Mutating a minibinder against a DjlA domain protein

The starting design is a 65-residue minibinder with two helices, and its target is a co-chaperone DjlA N-terminal domain-containing protein from a Bacteroidales bacterium. Every structure and outcome here is a computed prediction, not a laboratory measurement.

Target sequence: MANFNQQLVALTLATLRADGKVDAAEVEVIKRVAADLECDATKTTQLLLAENEKQVKCTDIRTYIAEVGKTVENREDKQLIMEACIQVALADKALNTKEVAVLLMVCQALECGLERFICDIAIFAQNDRDIKIDGSDAIFDEDEIIEVEN

Starting design: SKREKKIKKLKKQIEKLEKKIEKLEEKKEESESKKEKEELEEKIEETWAQYYRVLIKLIYLYKSN

The two are predicted to dock like this:
Amino acid sequence: MANFNQQLVALTLATLRADGKVDAAEVEVIKRVAADLECDATKTTQLLLAENEKQVKCTDIRTYIAEVGKTVENREDKQLIMEACIQVALADKALNTKEVAVLLMVCQALECGLERFICDIAIFAQNDRDIKIDGSDAIFDEDEIIEVEN
Amino acid sequence: SKREKKIKKLKKQIEKLEKKIEKLEEKKEESESKKEKEELEEKIEETWAQYYRVLIKLIYLYKSN
């Protein structure tokens, strides 16, 4: 299924579902992003309904994201979808570890580079000063280093 | 600078965490014990949690730049 609209909807919805169920307001964010990328609004709505039914039943979202990502062959499409997922994740003005985990799954599935991934999220977050990084770390602790076992 | 040194350290931690995950995944795939596979899955999940925390700190440092 070489369909940008389908691929976009599947991966943005998976991103929104990172924290659990998705409400109607969050779905409207995907519709807005799809419209900005010139996707047909009626088709987008049909795809969202079908895709949500699939993902509610999905027990392994990591594998599903990898399978969908493999179908995206065009390099520009990969970057557009990656940026869309970032926009959707940041729409609620927060970024937590669950959202980062799913965004990284998308990044890996689309074979986007890790450095570009980090930079893109930071750039989108700079454009809206209200965006908060996970609450316990709202202010960077300069001396905190994560220990790695062994 | 201080910030650049922290970024460099966090990137090194990312590399170490990636290697640790790879090794744990190999051990889990090679294991024939259901109990051992479950223990390795827990360790893999803990290591991913550390990975995501380091990523968030990197994103924070890049945002502040």

The binder's second helix lays Tyr51, Tyr52, Leu55, Ile56, Leu58 and Ile59 across a largely nonpolar target surface that includes Val100, Leu104, Ile118 and Ile121. Binder Tyr52 and Tyr62 hydrogen-bond to target Arg62 and Glu115, respectively, while lysines on the first helix form salt bridges with target Glu115 and Glu142. Each mutant is compared with the parent sequence, meaning the best design up to that point.

Q: Would you expect Q50N/Y52E to destabilise the complex?

A: No, predicted stability stays about the same, and the parent is kept. In the second helix, Asn50 lets go of target Ile146. Glu52 retains target Ala101 but loses the tyrosine's contacts with Arg62, Thr97 and Leu104. New contacts elsewhere, such as binder Trp48 against target Leu104, may compensate.

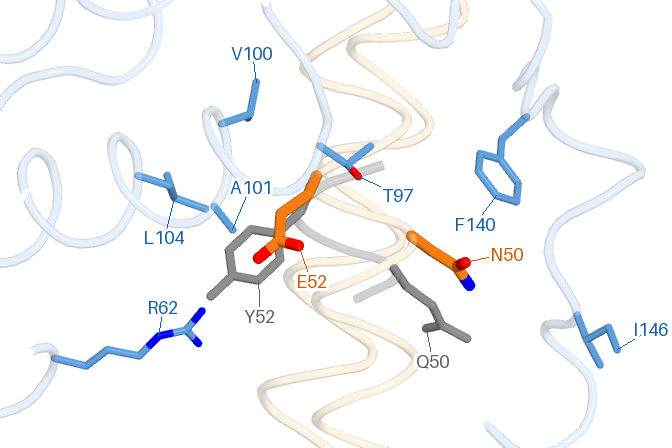
Q50N/Y52E near target Arg62, Ala101, Leu104 and Ile146, with old side chains gray, new ones orange and target residues blue. Each close-up shows one of several predicted models, with close polar atoms joined by dashes; a bond that most other predictions lack is treated as absent in the text.

Q: Is Y52E/I56L/I59V a gain-of-affinity change?

A: No, predicted affinity falls sharply, and the binder has no reliable placement. The original second-helix residues cover target Thr97, Val100, Leu104, Ile121 and Ile133. Since Y52E is tolerated alongside Q50N, reshaping the isoleucines may matter, but no mutation is isolated.

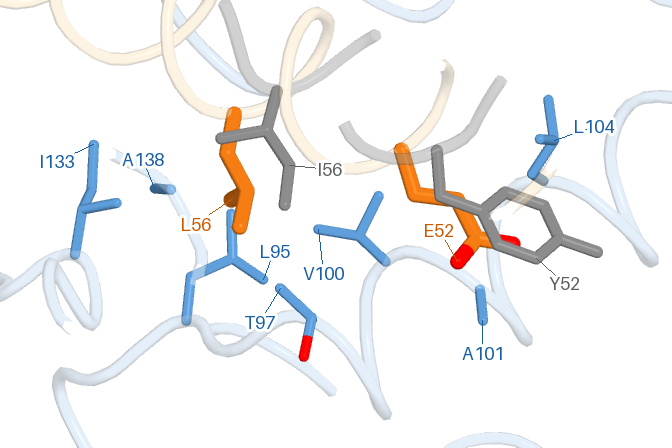
Y52E/I56L near target Thr97, Val100, Leu104 and Ile133.

Q: Is K11W/S64N a poorer binder than the parent sequence?

A: No, it is predicted to bind better, and it becomes the parent. On the first helix, Trp11 trades a salt bridge with target Glu115 for packing against Leu114, Glu115 and Ile118. Position 64 has no lasting contact before or after. The broad ring covering nonpolar surface is a plausible cause, though the mutations are not tested apart.

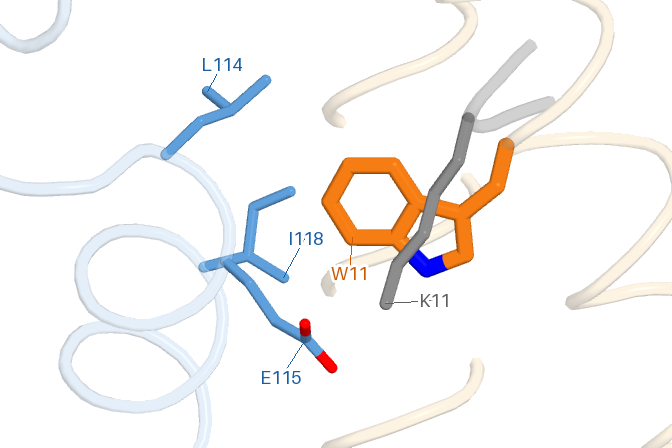
K11W beside target Leu114, Glu115 and Ile118.

Q: Is binding preserved, improved or reduced following K19R?

A: Predicted binding is preserved, and the parent stays. This first-helix position keeps its positive charge, and neither side chain engages the target.

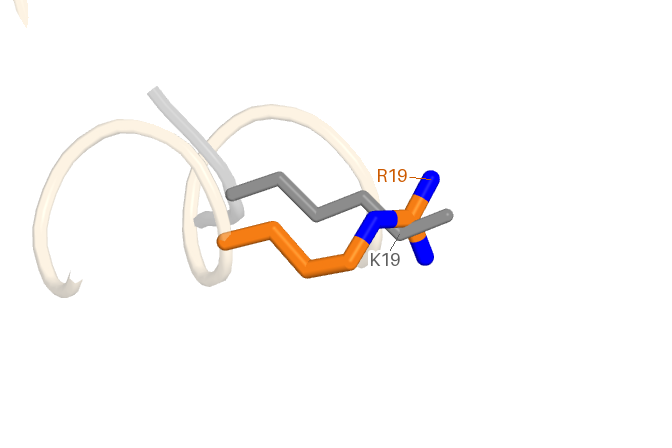
K19R, with no target residue close enough to show.

Q: How would you characterise the effect of K9R/K16Y/Q50R on binding?

A: Neutral: modelled binding is about the same, so the mutations are left behind. On the first helix, position 9 remains free, while Tyr16 extends the lysine's contact with target Val148 to Ile146 and Glu149. Binder Arg50 rests against target Ile146, which the glutamine only grazes. Extra contact with this terminal loop brings no evident benefit.

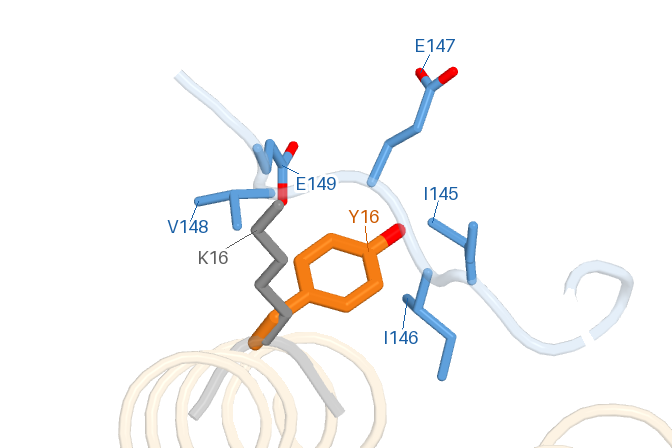
K16Y beside target Ile146, Val148 and Glu149.

Q: Would you expect I14L to destabilise the complex?

A: No, computed stability hardly moves, and Ile14 stays. Both isomers merely brush target Leu114 from the first helix.

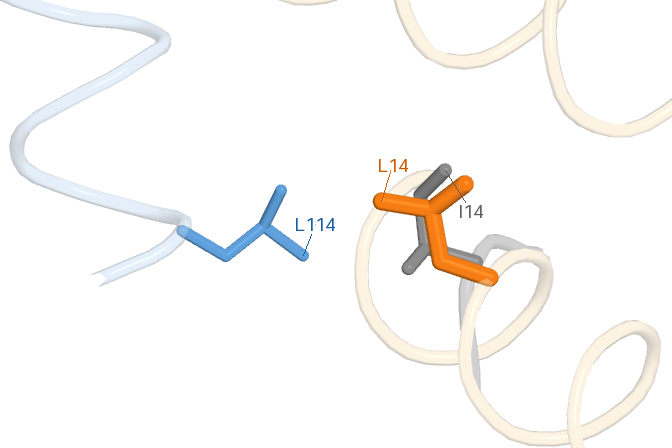
I14L beside target Leu114.

Q: Is K63A a gain-of-affinity mutation?

A: Yes, predicted affinity improves greatly, and this mutant becomes the parent. Near the end of the second helix, Lys63 lies against target Ala125 and makes a backbone hydrogen bond to Gln126. Ala63 instead meets target Ala122, and binder Tyr60 gains contact with target Ile133. A small, helix-favouring residue probably lets this end seat more snugly.

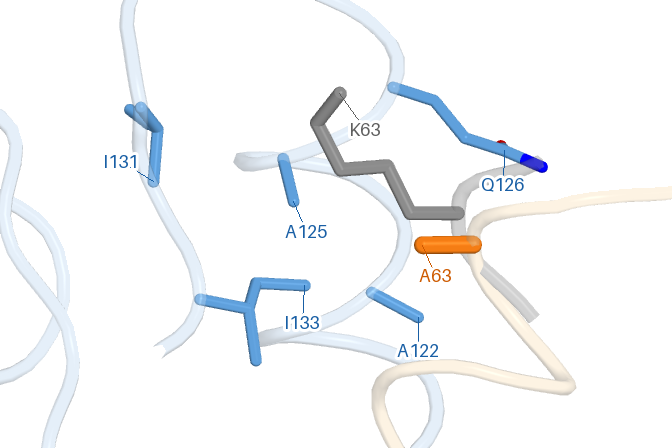
K63A near target Ala122, Ala125, Gln126 and Ile133.

Q: Is L55F/N65G a poorer binder than the parent sequence?

A: Yes, it is predicted to be far poorer. In mid-interface, Phe55 keeps target Leu104, Leu114 and Ile118 but loses Val100, and binder Tyr51 parts from target Leu104. Terminal Gly65 gives up only a faint touch on target Gln126. The bulky ring may fit badly, although the glycine could contribute.

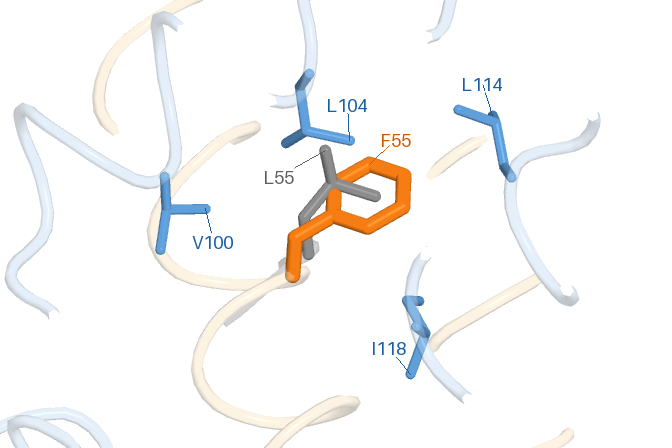
L55F among target Val100, Leu104, Leu114 and Ile118.

Q: Is binding preserved, improved or reduced following K43Q?

A: It is preserved in the prediction, and the parent is unchanged. Neither residue at this second-helix position holds a contact with the target.

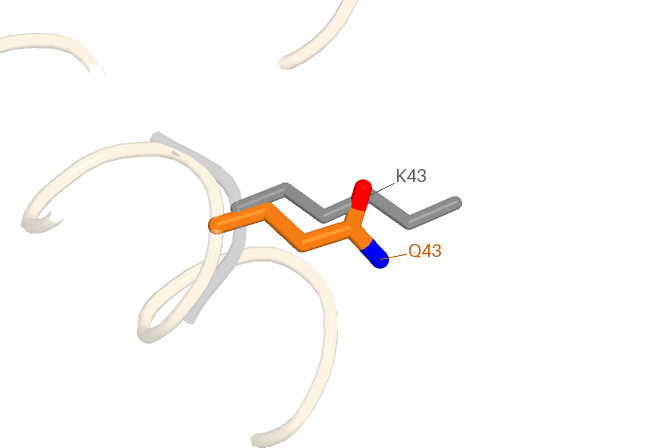
K43Q, with no target residue near enough to draw.

Q: How would you characterise the effect of K57Y/Y62V?

A: Very unfavourable: predicted binding suffers heavily. Tyr57 meets target Phe140, as the lysine does. Val62 reaches target Ile118 and Ala122 but forfeits Cys119 and the hydrogen bonds to Glu115 and Gln126. Binder Leu55, Ile59 and Tyr60 also shed contacts, suggesting that Tyr62 helps seat the second helix, though K57Y may share the blame.

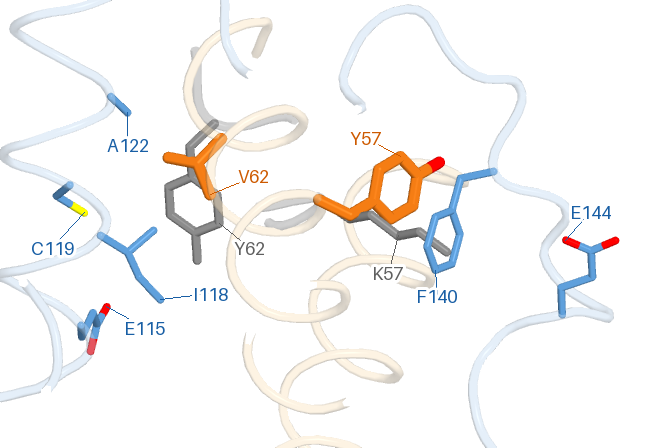
K57Y/Y62V near target Glu115, Ile118, Cys119 and Phe140.

Q: Would you expect L10F/K16D/Y62A to destabilise the complex?

A: Yes, the complex is predicted to be less stable. Position 10 has no lasting contact either way, and Asp16 loses target Val148 while placing negative charge near an acidic loop. Ala62 keeps the backbone bond to target Gln126 but loses Glu115, Ile118 and Cys119. This again points to the tyrosine without isolating it.

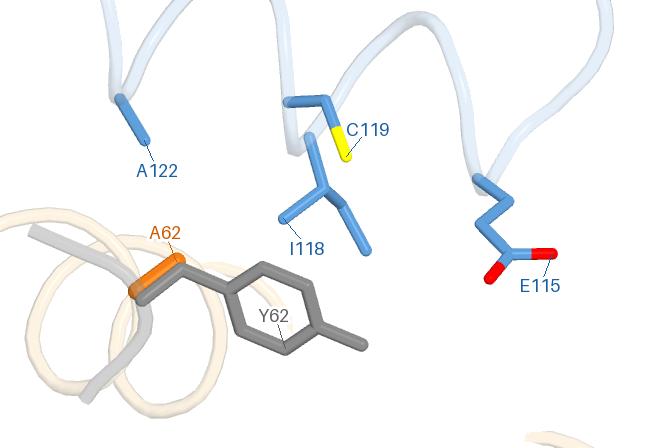
Y62A near target Glu115, Ile118 and Cys119.

Q: Is K16Y/I56Y a gain-of-affinity change?

A: No, it reduces predicted affinity. Tyr16 loses target Val148. Ile56 sits against target Asn96, Thr97 and Val100, whereas Tyr56 leaves Thr97, reaches Ile133 and hydrogen-bonds to the Leu95 backbone. Binder Tyr52, Leu55 and Tyr60 lose some packing, so accommodating the larger ring may cost more than the new bond returns.

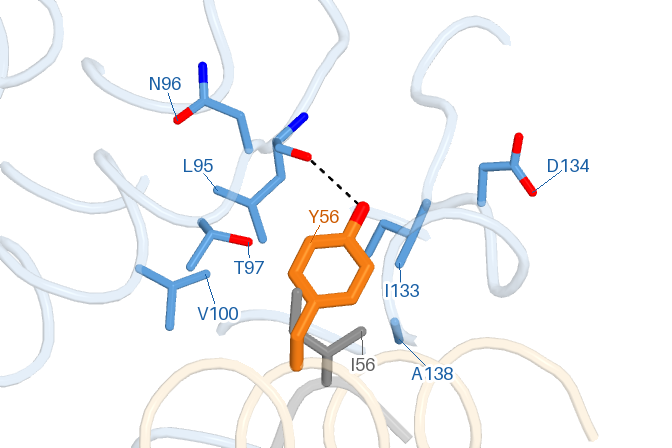
I56Y among target Leu95, Asn96, Thr97, Val100 and Ile133.

Q: Is E41Q/I56N a poorer binder than the parent sequence?

A: Yes, it is expected to bind far more poorly. Position 41 stays clear of the target, but Asn56 only skims target Asn96, Thr97 and Val100, where isoleucine makes steady contact. The small polar amide probably leaves this site underfilled.

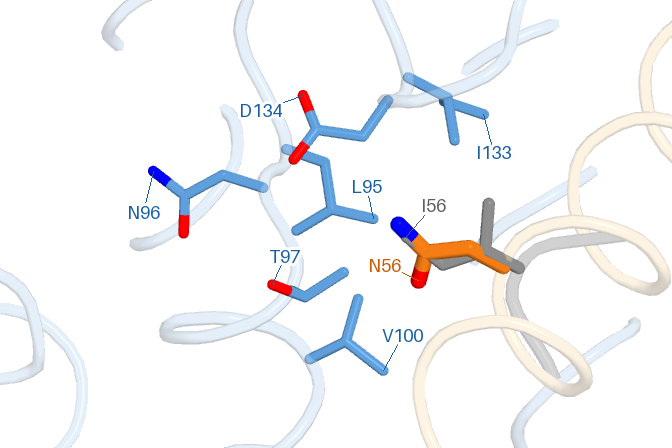
I56N near target Asn96, Thr97 and Val100.

Q: Is binding preserved, improved or reduced following I56H/Y60A/N65R?

A: Predicted binding improves, and all three mutations enter the parent. His56 keeps the isoleucine's contacts with target Asn96, Thr97 and Val100, adding hydrogen bonds to Thr97 and the Leu95 backbone. Ala60 retains target Ile133 but loses Ser136, and position 65 still just grazes target Gln126. Histidine seems to fill the site while satisfying its polar rim, though the gain may depend on the smaller residue one helical turn away.

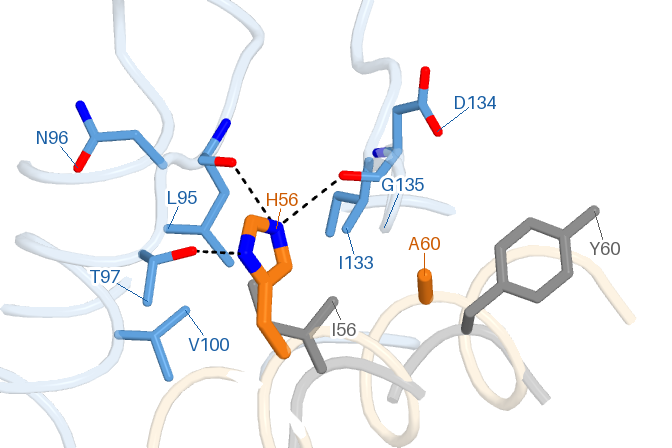
I56H/Y60A near target Leu95, Thr97, Val100 and Ile133.

Q: How would you characterise the effect of K27L/Y51V/L58K?

A: Very unfavourable: computed binding is much worse, with no dependable bound arrangement. In the parent, Lys27 scarcely reaches target Asn150, while Tyr51 and Leu58 cover target Leu104 and Ile118, respectively. Shrinking one of these second-helix residues and charging the other plausibly disrupts the nonpolar interface.

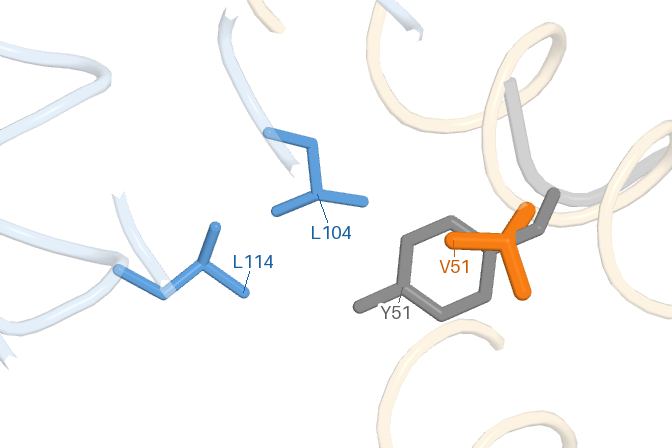
Y51V near target Leu104 and Leu114.

Q: Would you expect K19R/E41Q to destabilise the complex?

A: No, stability is predicted to stay much the same, and the parent is retained. These positions, one on each helix, hold no target contact before or after.

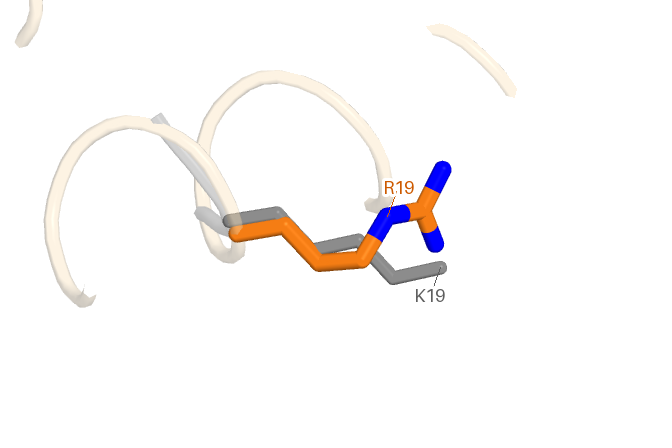
K19R, with no target residue within drawing distance.

Q: Is K37R a gain-of-affinity mutation?

A: No, modelled affinity is essentially unchanged, and Lys37 stays. The swap conserves charge at a second-helix site that does not engage the target.

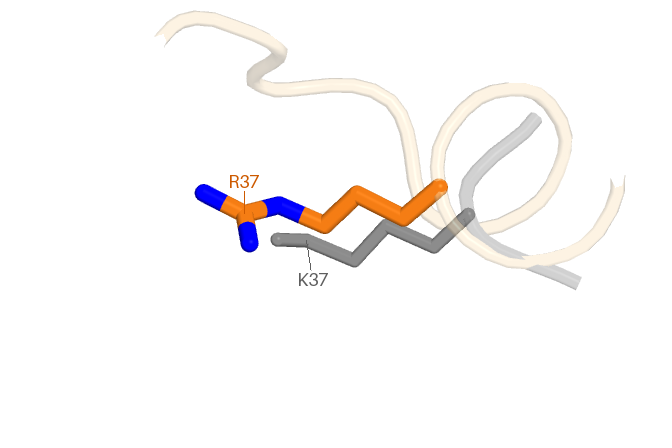
K37R, with no target residue close enough to appear.

Q: Is K6R/I14L a poorer binder than the parent sequence?

A: No, it is predicted to be roughly equivalent, and the parent stands. On the first helix, neither Lys6 nor Arg6 holds a target contact here, and position 14 still only brushes target Leu114.

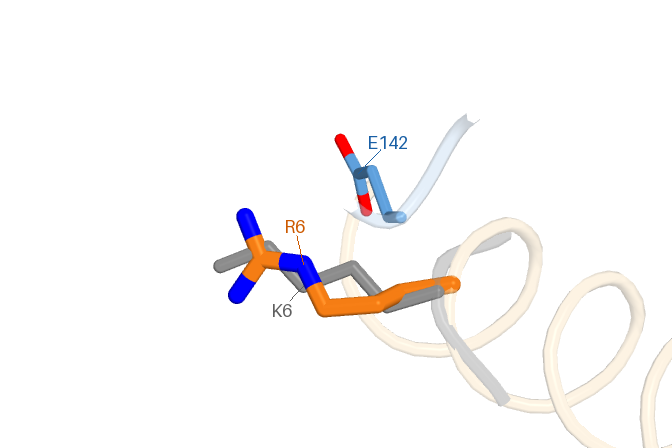
K6R near target Glu142.

Q: Is binding preserved, improved or reduced following L58R?

A: Predicted binding is greatly reduced, and no convincing complex emerges. Leu58 lies against target Ile118, so arginine would probably force a charge onto nonpolar surface. This mutation suffices alone, suggesting that L58K also contributes to the earlier triple mutant's result.

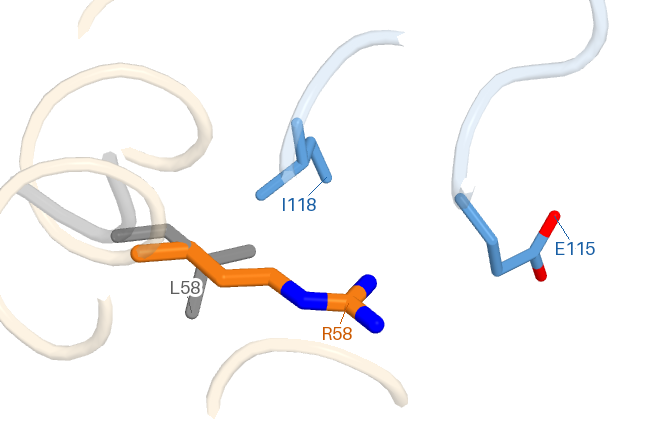
L58R near target Glu115 and Ile118.

The best design overall carries K11W/I56H/Y60A/K63A/S64N/N65R. It is predicted to bind far better than the starting design, and its interface is modelled with confidence.

Final sequence: SKREKKIKKLWKQIEKLEKKIEKLEEKKEESESKKEKEELEEKIEETWAQYYRVLHKLIALYANR

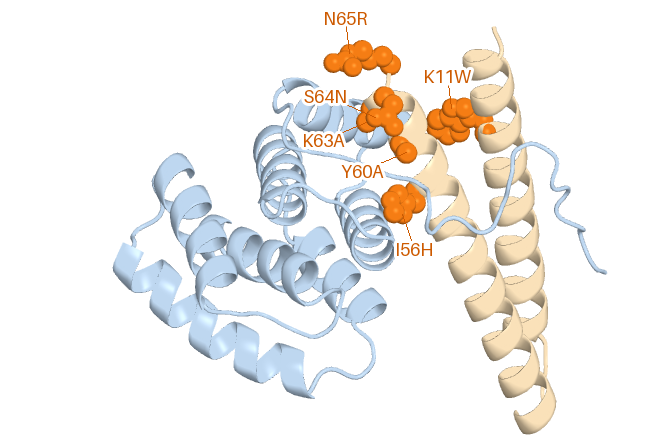
The final complex, with the target pale blue, the binder pale orange and side chains that differ from the start as orange spheres.

Q: What does this target want from a binder?

A: The predictions favour a helical face that covers target Val100, Leu104, Ile118 and Ile121 with binder Tyr51 and the aliphatic Leu55, Leu58 and Ile59. Around this core, they favour tryptophan at binder position 11 over target Leu114 and Ile118, tyrosine at 62 bonding to target Glu115, and alanine at 63 against target Ala122. That alanine is the only improvement demonstrated alone. Binder position 56 appears to need a snug fit against target Asn96, Thr97 and Val100, supplied by isoleucine or, better in the company of Ala60 and Arg65, by a hydrogen-bonding histidine.

The clearest thing to avoid is positive charge at binder position 58. Evidence from combined mutations also argues against phenylalanine at 55, asparagine or tyrosine at 56, and small residues at 62. Conservative swaps away from the interface and extra contact with the target's terminal loop make little predicted difference.